# Designing a minibinder for the Ideonella anti-sigma B factor antagonist

The target is the anti-sigma B factor antagonist from Ideonella, or possibly one domain of it.

Target sequence: MSNVTLQGELSIGYAAQQREQLLSAWPSTDADCTLDLSAIEACDSSGVQLLIAAQKSATQRGGHCVITAASDAVRQALSNYGLMSLLDSMDQESAS

Starting binder sequence: MSEEELREERRRRLKEIMEEKIKEIRKVYREKYPGESEKELEEYLSLVKKEMEDQLKEHPGKVSPEDAKAWFDAVIEILEAAN

Co-folded model of the target and the binder:
Amino acid sequence: MSNVTLQGELSIGYAAQQREQLLSAWPSTDADCTLDLSAIEACDSSGVQLLIAAQKSATQRGGHCVITAASDAVRQALSNYGLMSLLDSMDQESAS
Amino acid sequence: MSEEELREERRRRLKEIMEEKIKEIRKVYREKYPGESEKELEEYLSLVKKEMEDQLKEHPGKVSPEDAKAWFDAVIEILEAAN
Repeated sequence: MSNVTLQGELSIGYAAQQREQLLSAWPSTDADCTLDLSAIEACDSSGVQLLIAAQKSATQRGGHCVITAASDAVRQALSNYGLMSLLDSMDQESAS
Repeated sequence: MSEEELREERRRRLKEIMEEKIKEIRKVYREKYPGESEKELEEYLSLVKKEMEDQLKEHPGKVSPEDAKAWFDAVIEILEAAN
């Protein structure tokens, strides 16, 4: 199991930083991953595309990439891009 | 060198990066995601292309070639982690 915590901005200007964070913890073998995005201070549609790629990759590995926490910036970007469903597992339990 | 010439050179470099990286994404997708259809591949590529095109239209001169390359490389590397 891999747990990825991203910090800073999930946006076009910070893609190199996000790549480094993802690669350092991203599984080279298998398994589920979790993404903690609660520390992301800003997010745009380019950042959402990275999340889409992460989900696609996890599915192909036979696992699932689950967003376990999301900042307001991430939530707004997902809403704007029509991908709030990426937060479904988090929203079902984290509301309490 | 005029500001207009610098902007045109940046636009050209970004377009070249986009074209090269789209080809690389197509290759990785076919290699790592053989169970997905050509329709799914083209839909994914269209989303990625549109994202970069929108960045270039809305923020001319603000998206550096290095930022674009880093973003595409991040996408590619995440996709390659499929196996």

All structures and outcomes here are model predictions, untested by experiment.

## The target's helical face

The first variant changes binder glutamate 51 to glutamine, alanine 70 to glutamate, isoleucine 78 to lysine and alanine 81 to glutamate. It is predicted to perform far worse than the starting design, which remains the reference, the best design so far. No reliable complex emerges. Binder Ile78 originally lies among target Leu22, Leu50, Ala53 and Ala54, so placing a charge in this nonpolar patch is a plausible cause, though the edits cannot be separated.

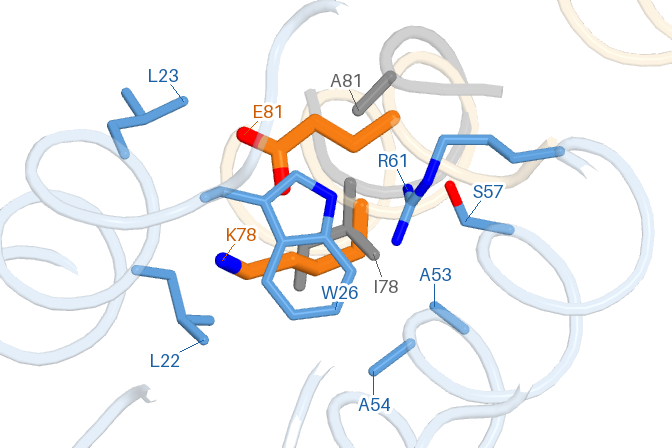
Isoleucine 78 to lysine and alanine 81 to glutamate, laid onto the earlier pose near target Leu22, Ala53 and Arg61, with old side chains gray, new ones orange and target residues blue. Here and below, any dashes link polar atoms that lie close in one sampled model; the text goes by what most predictions agree on, which may be fewer bonds.

Changing lysine 32 to tyrosine and glutamine 55 to asparagine gives a worse predicted binder than the reference. Binder position 32 keeps its backbone hydrogen bond to target Gln60. The shorter Asn55 exchanges contact with target Ile12 for a hydrogen bond to Ser46, while binder Glu51 loses its hold on that serine. The exchange may be a poor one, and neither edit is kept.

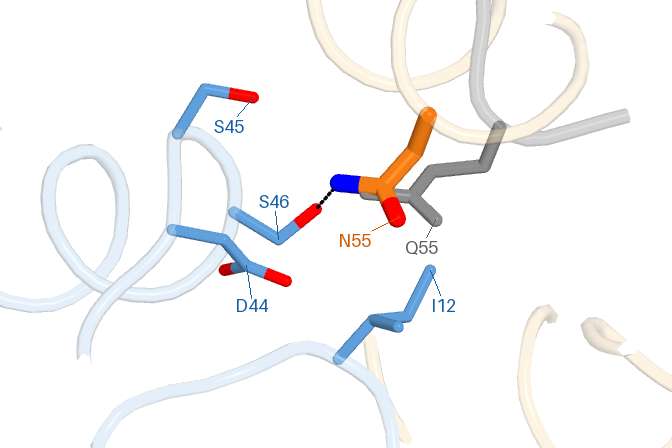
Glutamine 55 to asparagine, beside target Ile12, Asp44, Ser45 and Ser46.

With lysine 32 to tyrosine, leucine 47 to phenylalanine, glutamate 51 to leucine and tryptophan 71 to leucine, the binder is predicted to bind more tightly, and this variant becomes the reference. Binder Phe47 moves from target Gln49 to Ile52, Tyr81 and Leu83. Binder Leu51 gives up its bond to target Ser46 but reaches Val48 and Tyr81, and binder Lys50 and Asp54 also engage that tyrosine. Binder Leu71 retains most of the tryptophan's neighbors, while position 32 bonds as before. Covering the nonpolar surface around target Tyr81 probably helps, although no edit can claim sole credit.

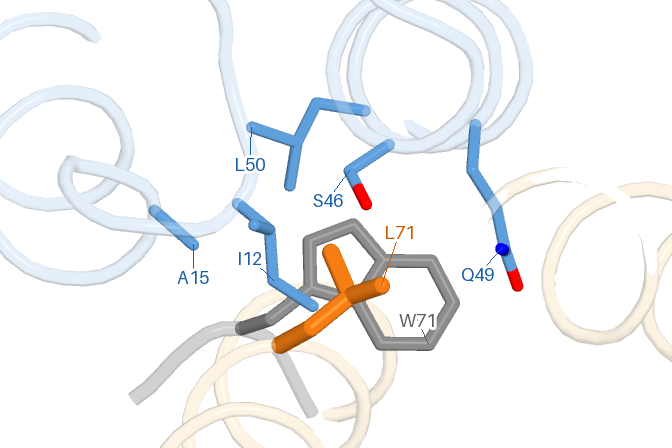
Tryptophan 71 to leucine, among target Ile12, Ala15, Ser46, Gln49 and Leu50.

The next variant carries tyrosine 33 to phenylalanine, tyrosine 44 to arginine, methionine 52 to valine and phenylalanine 72 to tyrosine. Here predicted binding falls sharply, with no dependable placement on the target, and the reference stands. Binder Tyr44 had rested against target Ile52 and Lys56, where arginine might be repelled by the lysine. Binder positions 52 and 72 scarcely meet the target, so any effect of theirs may act through the fold.

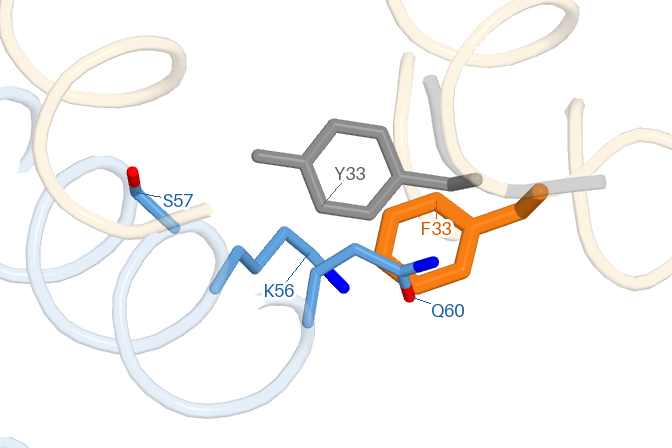
Tyrosine 33 to phenylalanine, laid onto the earlier pose beside target Lys56, Ser57 and Gln60.

Taken together, tyrosine 29 to glutamate, phenylalanine 47 to leucine, leucine 51 to proline and glutamate 77 to leucine are a large predicted loss and are discarded. Binder Glu29 forms a salt bridge with target Lys56, while Leu77 trades its predecessor's bridge to Arg19 for contact with Leu22 and Leu23. Binder positions 47, 50, 51 and 54 all release target Tyr81. That retreat, and a proline likely to distort the binder's second helix, could explain the result.

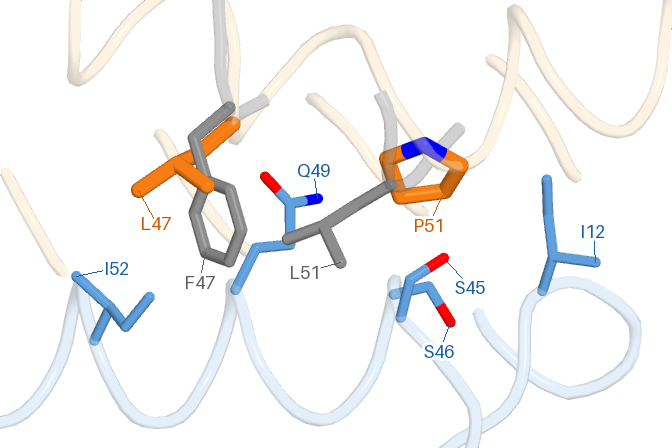
Leucine 51 to proline and phenylalanine 47 to leucine near target Ser45, Gln49 and Ile52, with the old binder laid onto the new pose.

## Around target Lys56 and Arg19

Introduced into the reference, lysine 23 to glutamate and tyrosine 29 to leucine leave predicted binding about the same and are not adopted. Binder position 23 makes no lasting target contact in either form. Binder Leu29 still leans against target Lys56 but cannot form the tyrosine's hydrogen bond, which therefore seems dispensable.

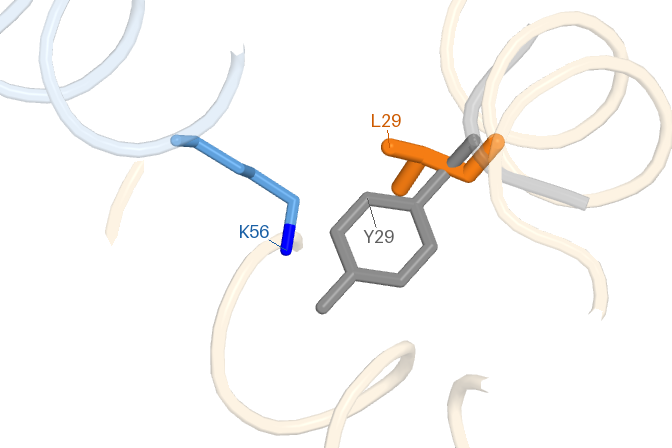
Tyrosine 29 to leucine, next to target Lys56.

A variant with glutamate 36 to arginine, tyrosine 44 to phenylalanine, aspartate 54 to threonine and alanine 74 to leucine is predicted to perform far worse than the reference and is set aside. Binder Arg36 bonds to target Gln60 instead of Lys56, which gains binder Glu40 but loses Tyr29. Binder Phe44 keeps its neighbors, whereas Thr54 loses the hydrogen bond to target Tyr81. Binder Leu74 additionally reaches target Leu23 and Leu50, but its bulk may wedge the helices apart.

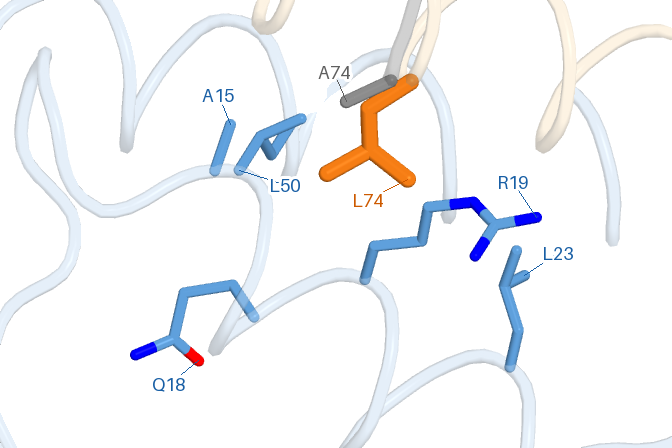
Alanine 74 to leucine, among target Ala15, Arg19, Leu23 and Leu50.

Changing valine 63 to isoleucine and glutamate 77 to alanine gives about as good a predicted binder as the reference, which is retained. Binder Ile63 makes fuller contact with target Ile12, and Ala77 stays against Arg19 without a salt bridge. Either the bridge contributes little or the added nonpolar contact offsets its loss.

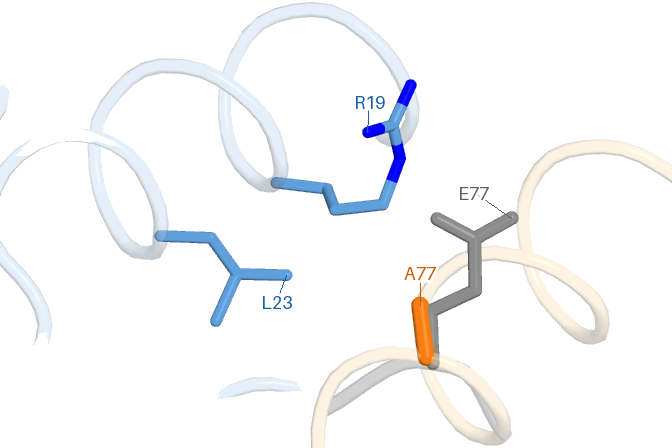
Glutamate 77 to alanine, near target Arg19 and Leu23.

With valine 48 to asparagine and leucine 79 to tryptophan, the binder is expected to bind far more weakly, and both edits are dropped. Binder Asn48 only grazes target Gln49, which valine had contacted firmly. Binder Trp79 keeps target Lys56 but loses Ala53. The indole may be too large for this space, and asparagine, which favors helices poorly, may add to the cost.

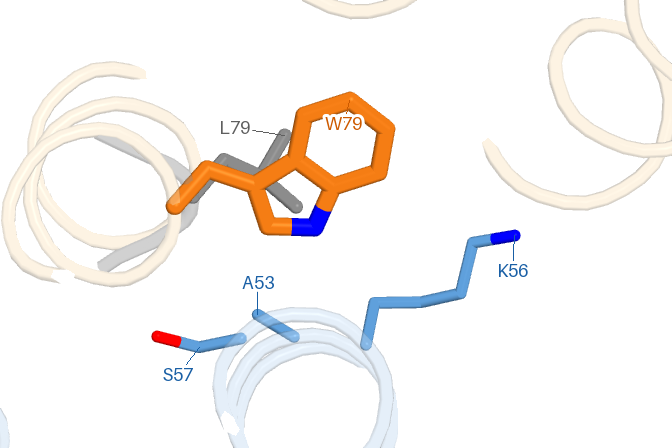
Leucine 79 to tryptophan, beside target Ala53, Lys56 and Ser57.

The following variant combines tyrosine 29 to glutamate, glutamate 36 to leucine, tyrosine 44 to phenylalanine and leucine 79 to glutamate. These edits lower predicted binding and are not kept. The salt bridge to target Lys56 passes from binder position 36 to 29, but Phe44 loses target Ile52 and Glu79 loses Ala53. Binder Glu58 also comes near the like-charged target Asp44. Extra acid around the lysine apparently cannot make up for lost nonpolar contact.

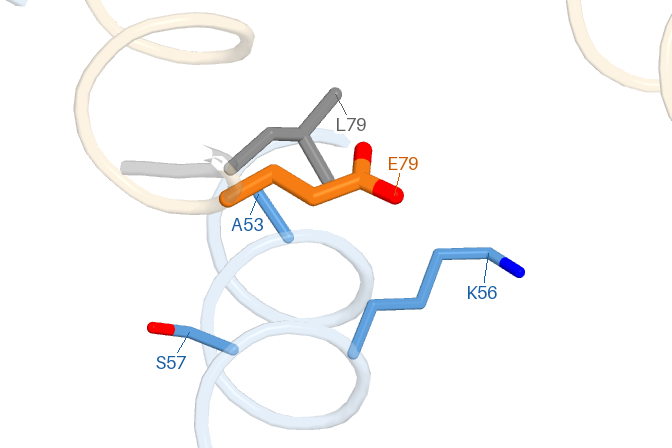
Leucine 79 to glutamate, beside target Ala53, Lys56 and Ser57.

## Between target Ser45 and Arg61

Glutamate 36 to alanine with leucine 51 to methionine is predicted to be essentially neutral, leaving the reference in place. Binder Met51 reproduces the leucine's contacts with target Ser45, Val48, Gln49 and Tyr81, as suits a nonpolar side chain of similar size. Binder Ala36 gives up the salt bridge to target Lys56, suggesting that this bridge is not essential.

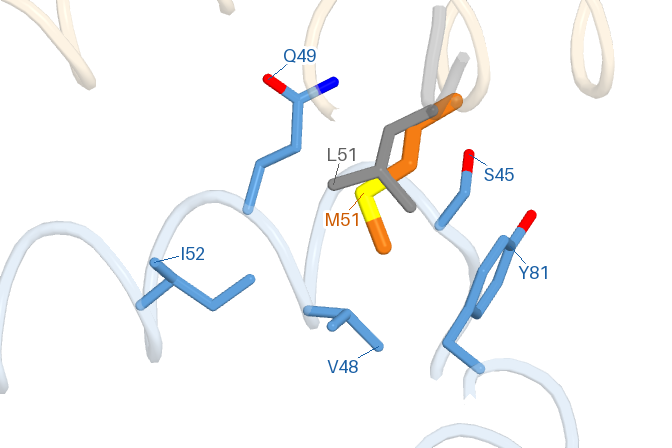
Leucine 51 to methionine, among target Ser45, Val48, Gln49 and Tyr81.

Placed in the reference, tyrosine 44 to glutamate, leucine 51 to valine, alanine 74 to glutamine and isoleucine 78 to asparagine severely impair predicted binding and are rejected. The complex is too uncertain for new contacts to be read. The edits shorten binder position 51 and put polar groups where the binder met target Ile52, Ala15, Leu23 and Ala53, plausibly weakening several nonpolar contacts at once.

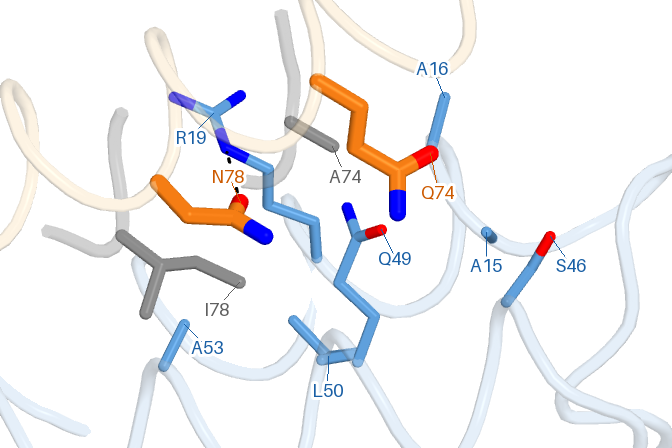
Isoleucine 78 to asparagine and alanine 74 to glutamine, with target Ala15, Arg19, Leu50 and Ala53.

The variant bearing tyrosine 33 to phenylalanine, glutamate 77 to tryptophan, alanine 81 to glutamate and alanine 82 to leucine is predicted to perform worse than the reference and goes no further. Binder Phe33 keeps its contacts, Trp77 loses the bridge to target Arg19, and Glu81 meets Leu23. Binder Leu82 spreads across target Leu23, Trp26, Ala54, Ser57 and Arg61. Despite this coverage, binder Phe47 loses target Tyr81, so the contacts give no clear explanation.

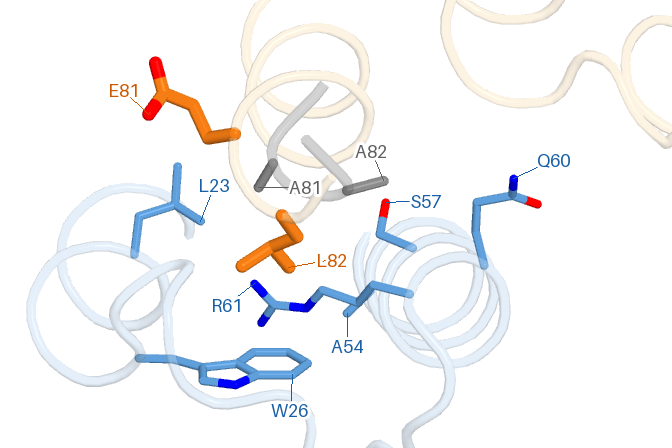
Alanine 82 to leucine and alanine 81 to glutamate, near target Leu23, Trp26, Ser57 and Arg61.

Changing tyrosine 33 to leucine, glutamate 40 to aspartate, leucine 51 to glycine and leucine 71 to tryptophan yields a far worse predicted binder, so the reference holds. Binder Leu33 loses target Ser57, and position 40 remains unengaged. Binder Trp71 regains its hydrogen bond to the backbone of target Ser46 but loses Leu50. Binder Gly51 is the likeliest culprit, since it vacates the space beside target Val48 and Tyr81 and may loosen the helix.

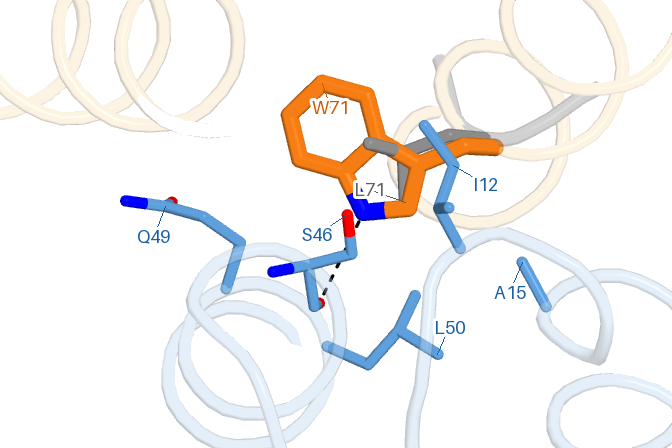
Leucine 71 to tryptophan, among target Ile12, Ala15, Ser46, Gln49 and Leu50.

## Around target Gln49 and Ile12

With tyrosine 29 to leucine, methionine 52 to phenylalanine, valine 75 to threonine and glutamate 77 to aspartate, the binder is predicted to bind more tightly and becomes the reference. Binder Thr75, similar in shape to valine, adds a hydroxyl that bonds to target Gln49. Binder Leu29 remains against target Lys56, Asp77 preserves the bridge to Arg19, and Phe52 stays marginal. Binder Leu71 also gains target Gln49, while Ile78 shifts from Leu23 to Leu50. The new hydrogen bond is an attractive explanation, but it is not tested alone.

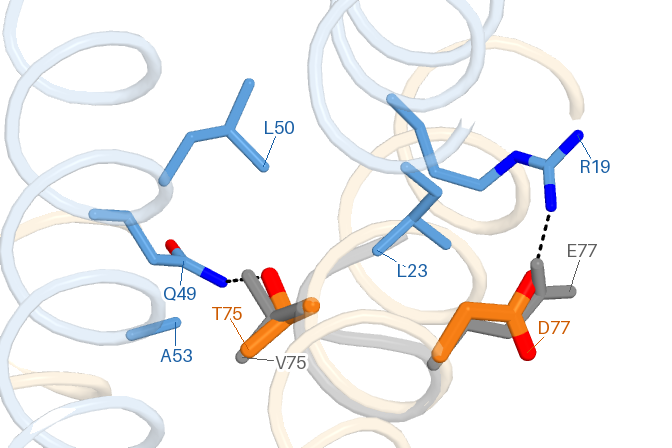
Valine 75 to threonine and glutamate 77 to aspartate, near target Arg19, Gln49 and Leu50.

Another variant carries aspartate 67 to asparagine, leucine 71 to tyrosine, phenylalanine 72 to proline and leucine 79 to proline. Here predicted binding drops steeply, and nothing is retained. The binder shifts on the target. Although its Asn67 keeps target Ile12 and Pro72 meets Gln49, Tyr71 touches only Ser45 and Ser46, and Pro79 leaves Ala53 and Lys56. The prolines probably disrupt the binder's third helix.

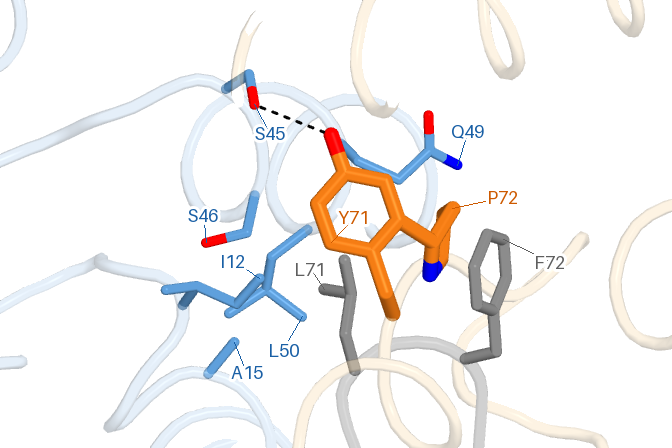
Leucine 71 to tyrosine and phenylalanine 72 to proline, near target Ile12, Ser45, Ser46 and Gln49.

Together, glutamine 55 to phenylalanine, alanine 68 to valine, aspartate 77 to serine and leucine 79 to lysine amount to a predicted loss and are discarded. Binder Phe55 keeps target Ile12 but cannot make glutamine's side-chain hydrogen bonds around Asp44, Ser45 and Ser46. Binder Val68 remains peripheral, and Ser77 hydrogen-bonds to target Arg19. Binder Lys79 leaves target Ala53 and Lys56, perhaps repelled by the latter, and binder Leu29 and Tyr33 lose that lysine too.

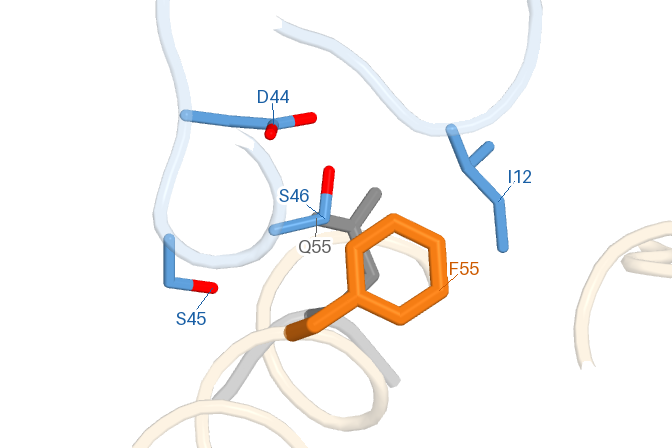
Glutamine 55 to phenylalanine, beside target Ile12, Asp44, Ser45 and Ser46.

Introduced into the reference, proline 34 to alanine and valine 48 to leucine improve predicted binding and are adopted. Binder Ala34 loses a faint contact with target Gln60, and Leu48 meets Gln49 as valine did. Binder Ile78 recovers target Leu23, while some backbone hydrogen bonds disappear. These contacts hardly explain the gain, though leucine's stronger helix preference may contribute.

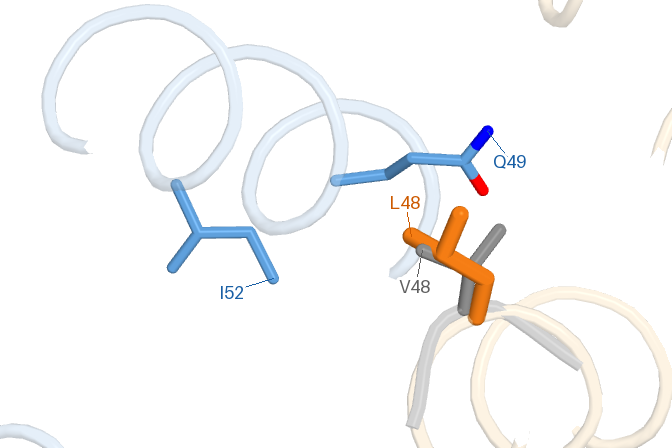
Valine 48 to leucine, near target Gln49 and Ile52.

## What the target asks of a binder

This last variant is the best overall, predicted to bind far better than the starting design and with a confidently modelled interface. It carries the binder edits that introduce Leu29, Tyr32, Ala34, Phe47, Leu48, Leu51, Phe52, Leu71, Thr75 and Asp77.

Final binder sequence: MSEEELREERRRRLKEIMEEKIKEIRKVLREYYAGESEKELEEYLSFLKKLFEDQLKEHPGKVSPEDAKALFDATIDILEAAN

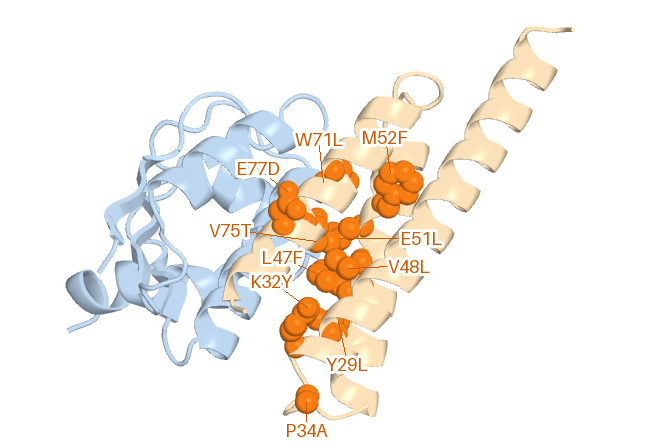
The final complex, with the target pale blue, the binder pale orange and side chains that differ from the start as orange spheres.

The predictions favor a largely nonpolar interface built on the binder's second and third helices, although most evidence comes from combined edits. Binder Phe47 and leucine or methionine at 51 cover the patch around target Tyr81, supported by Asp54, while binder Tyr44 and Leu48 meet target Ile52 and Gln49, respectively. Medium-sized aliphatic residues suit binder positions 71, 78 and 79, facing target Ile12, Leu50 and Ala53, with a small alanine at 74.

Polar groups are favored where they find partners: binder Gln55 at target Asp44, Ser45 and Ser46, and binder Thr75 at target Gln49. The salt bridges from binder positions 36 and 77 appear more negotiable. The predictions argue against proline or glycine in the contacting helices, a shorter side chain at binder position 51, charge at 44, 78 or 79, and added bulk at 74 or 79.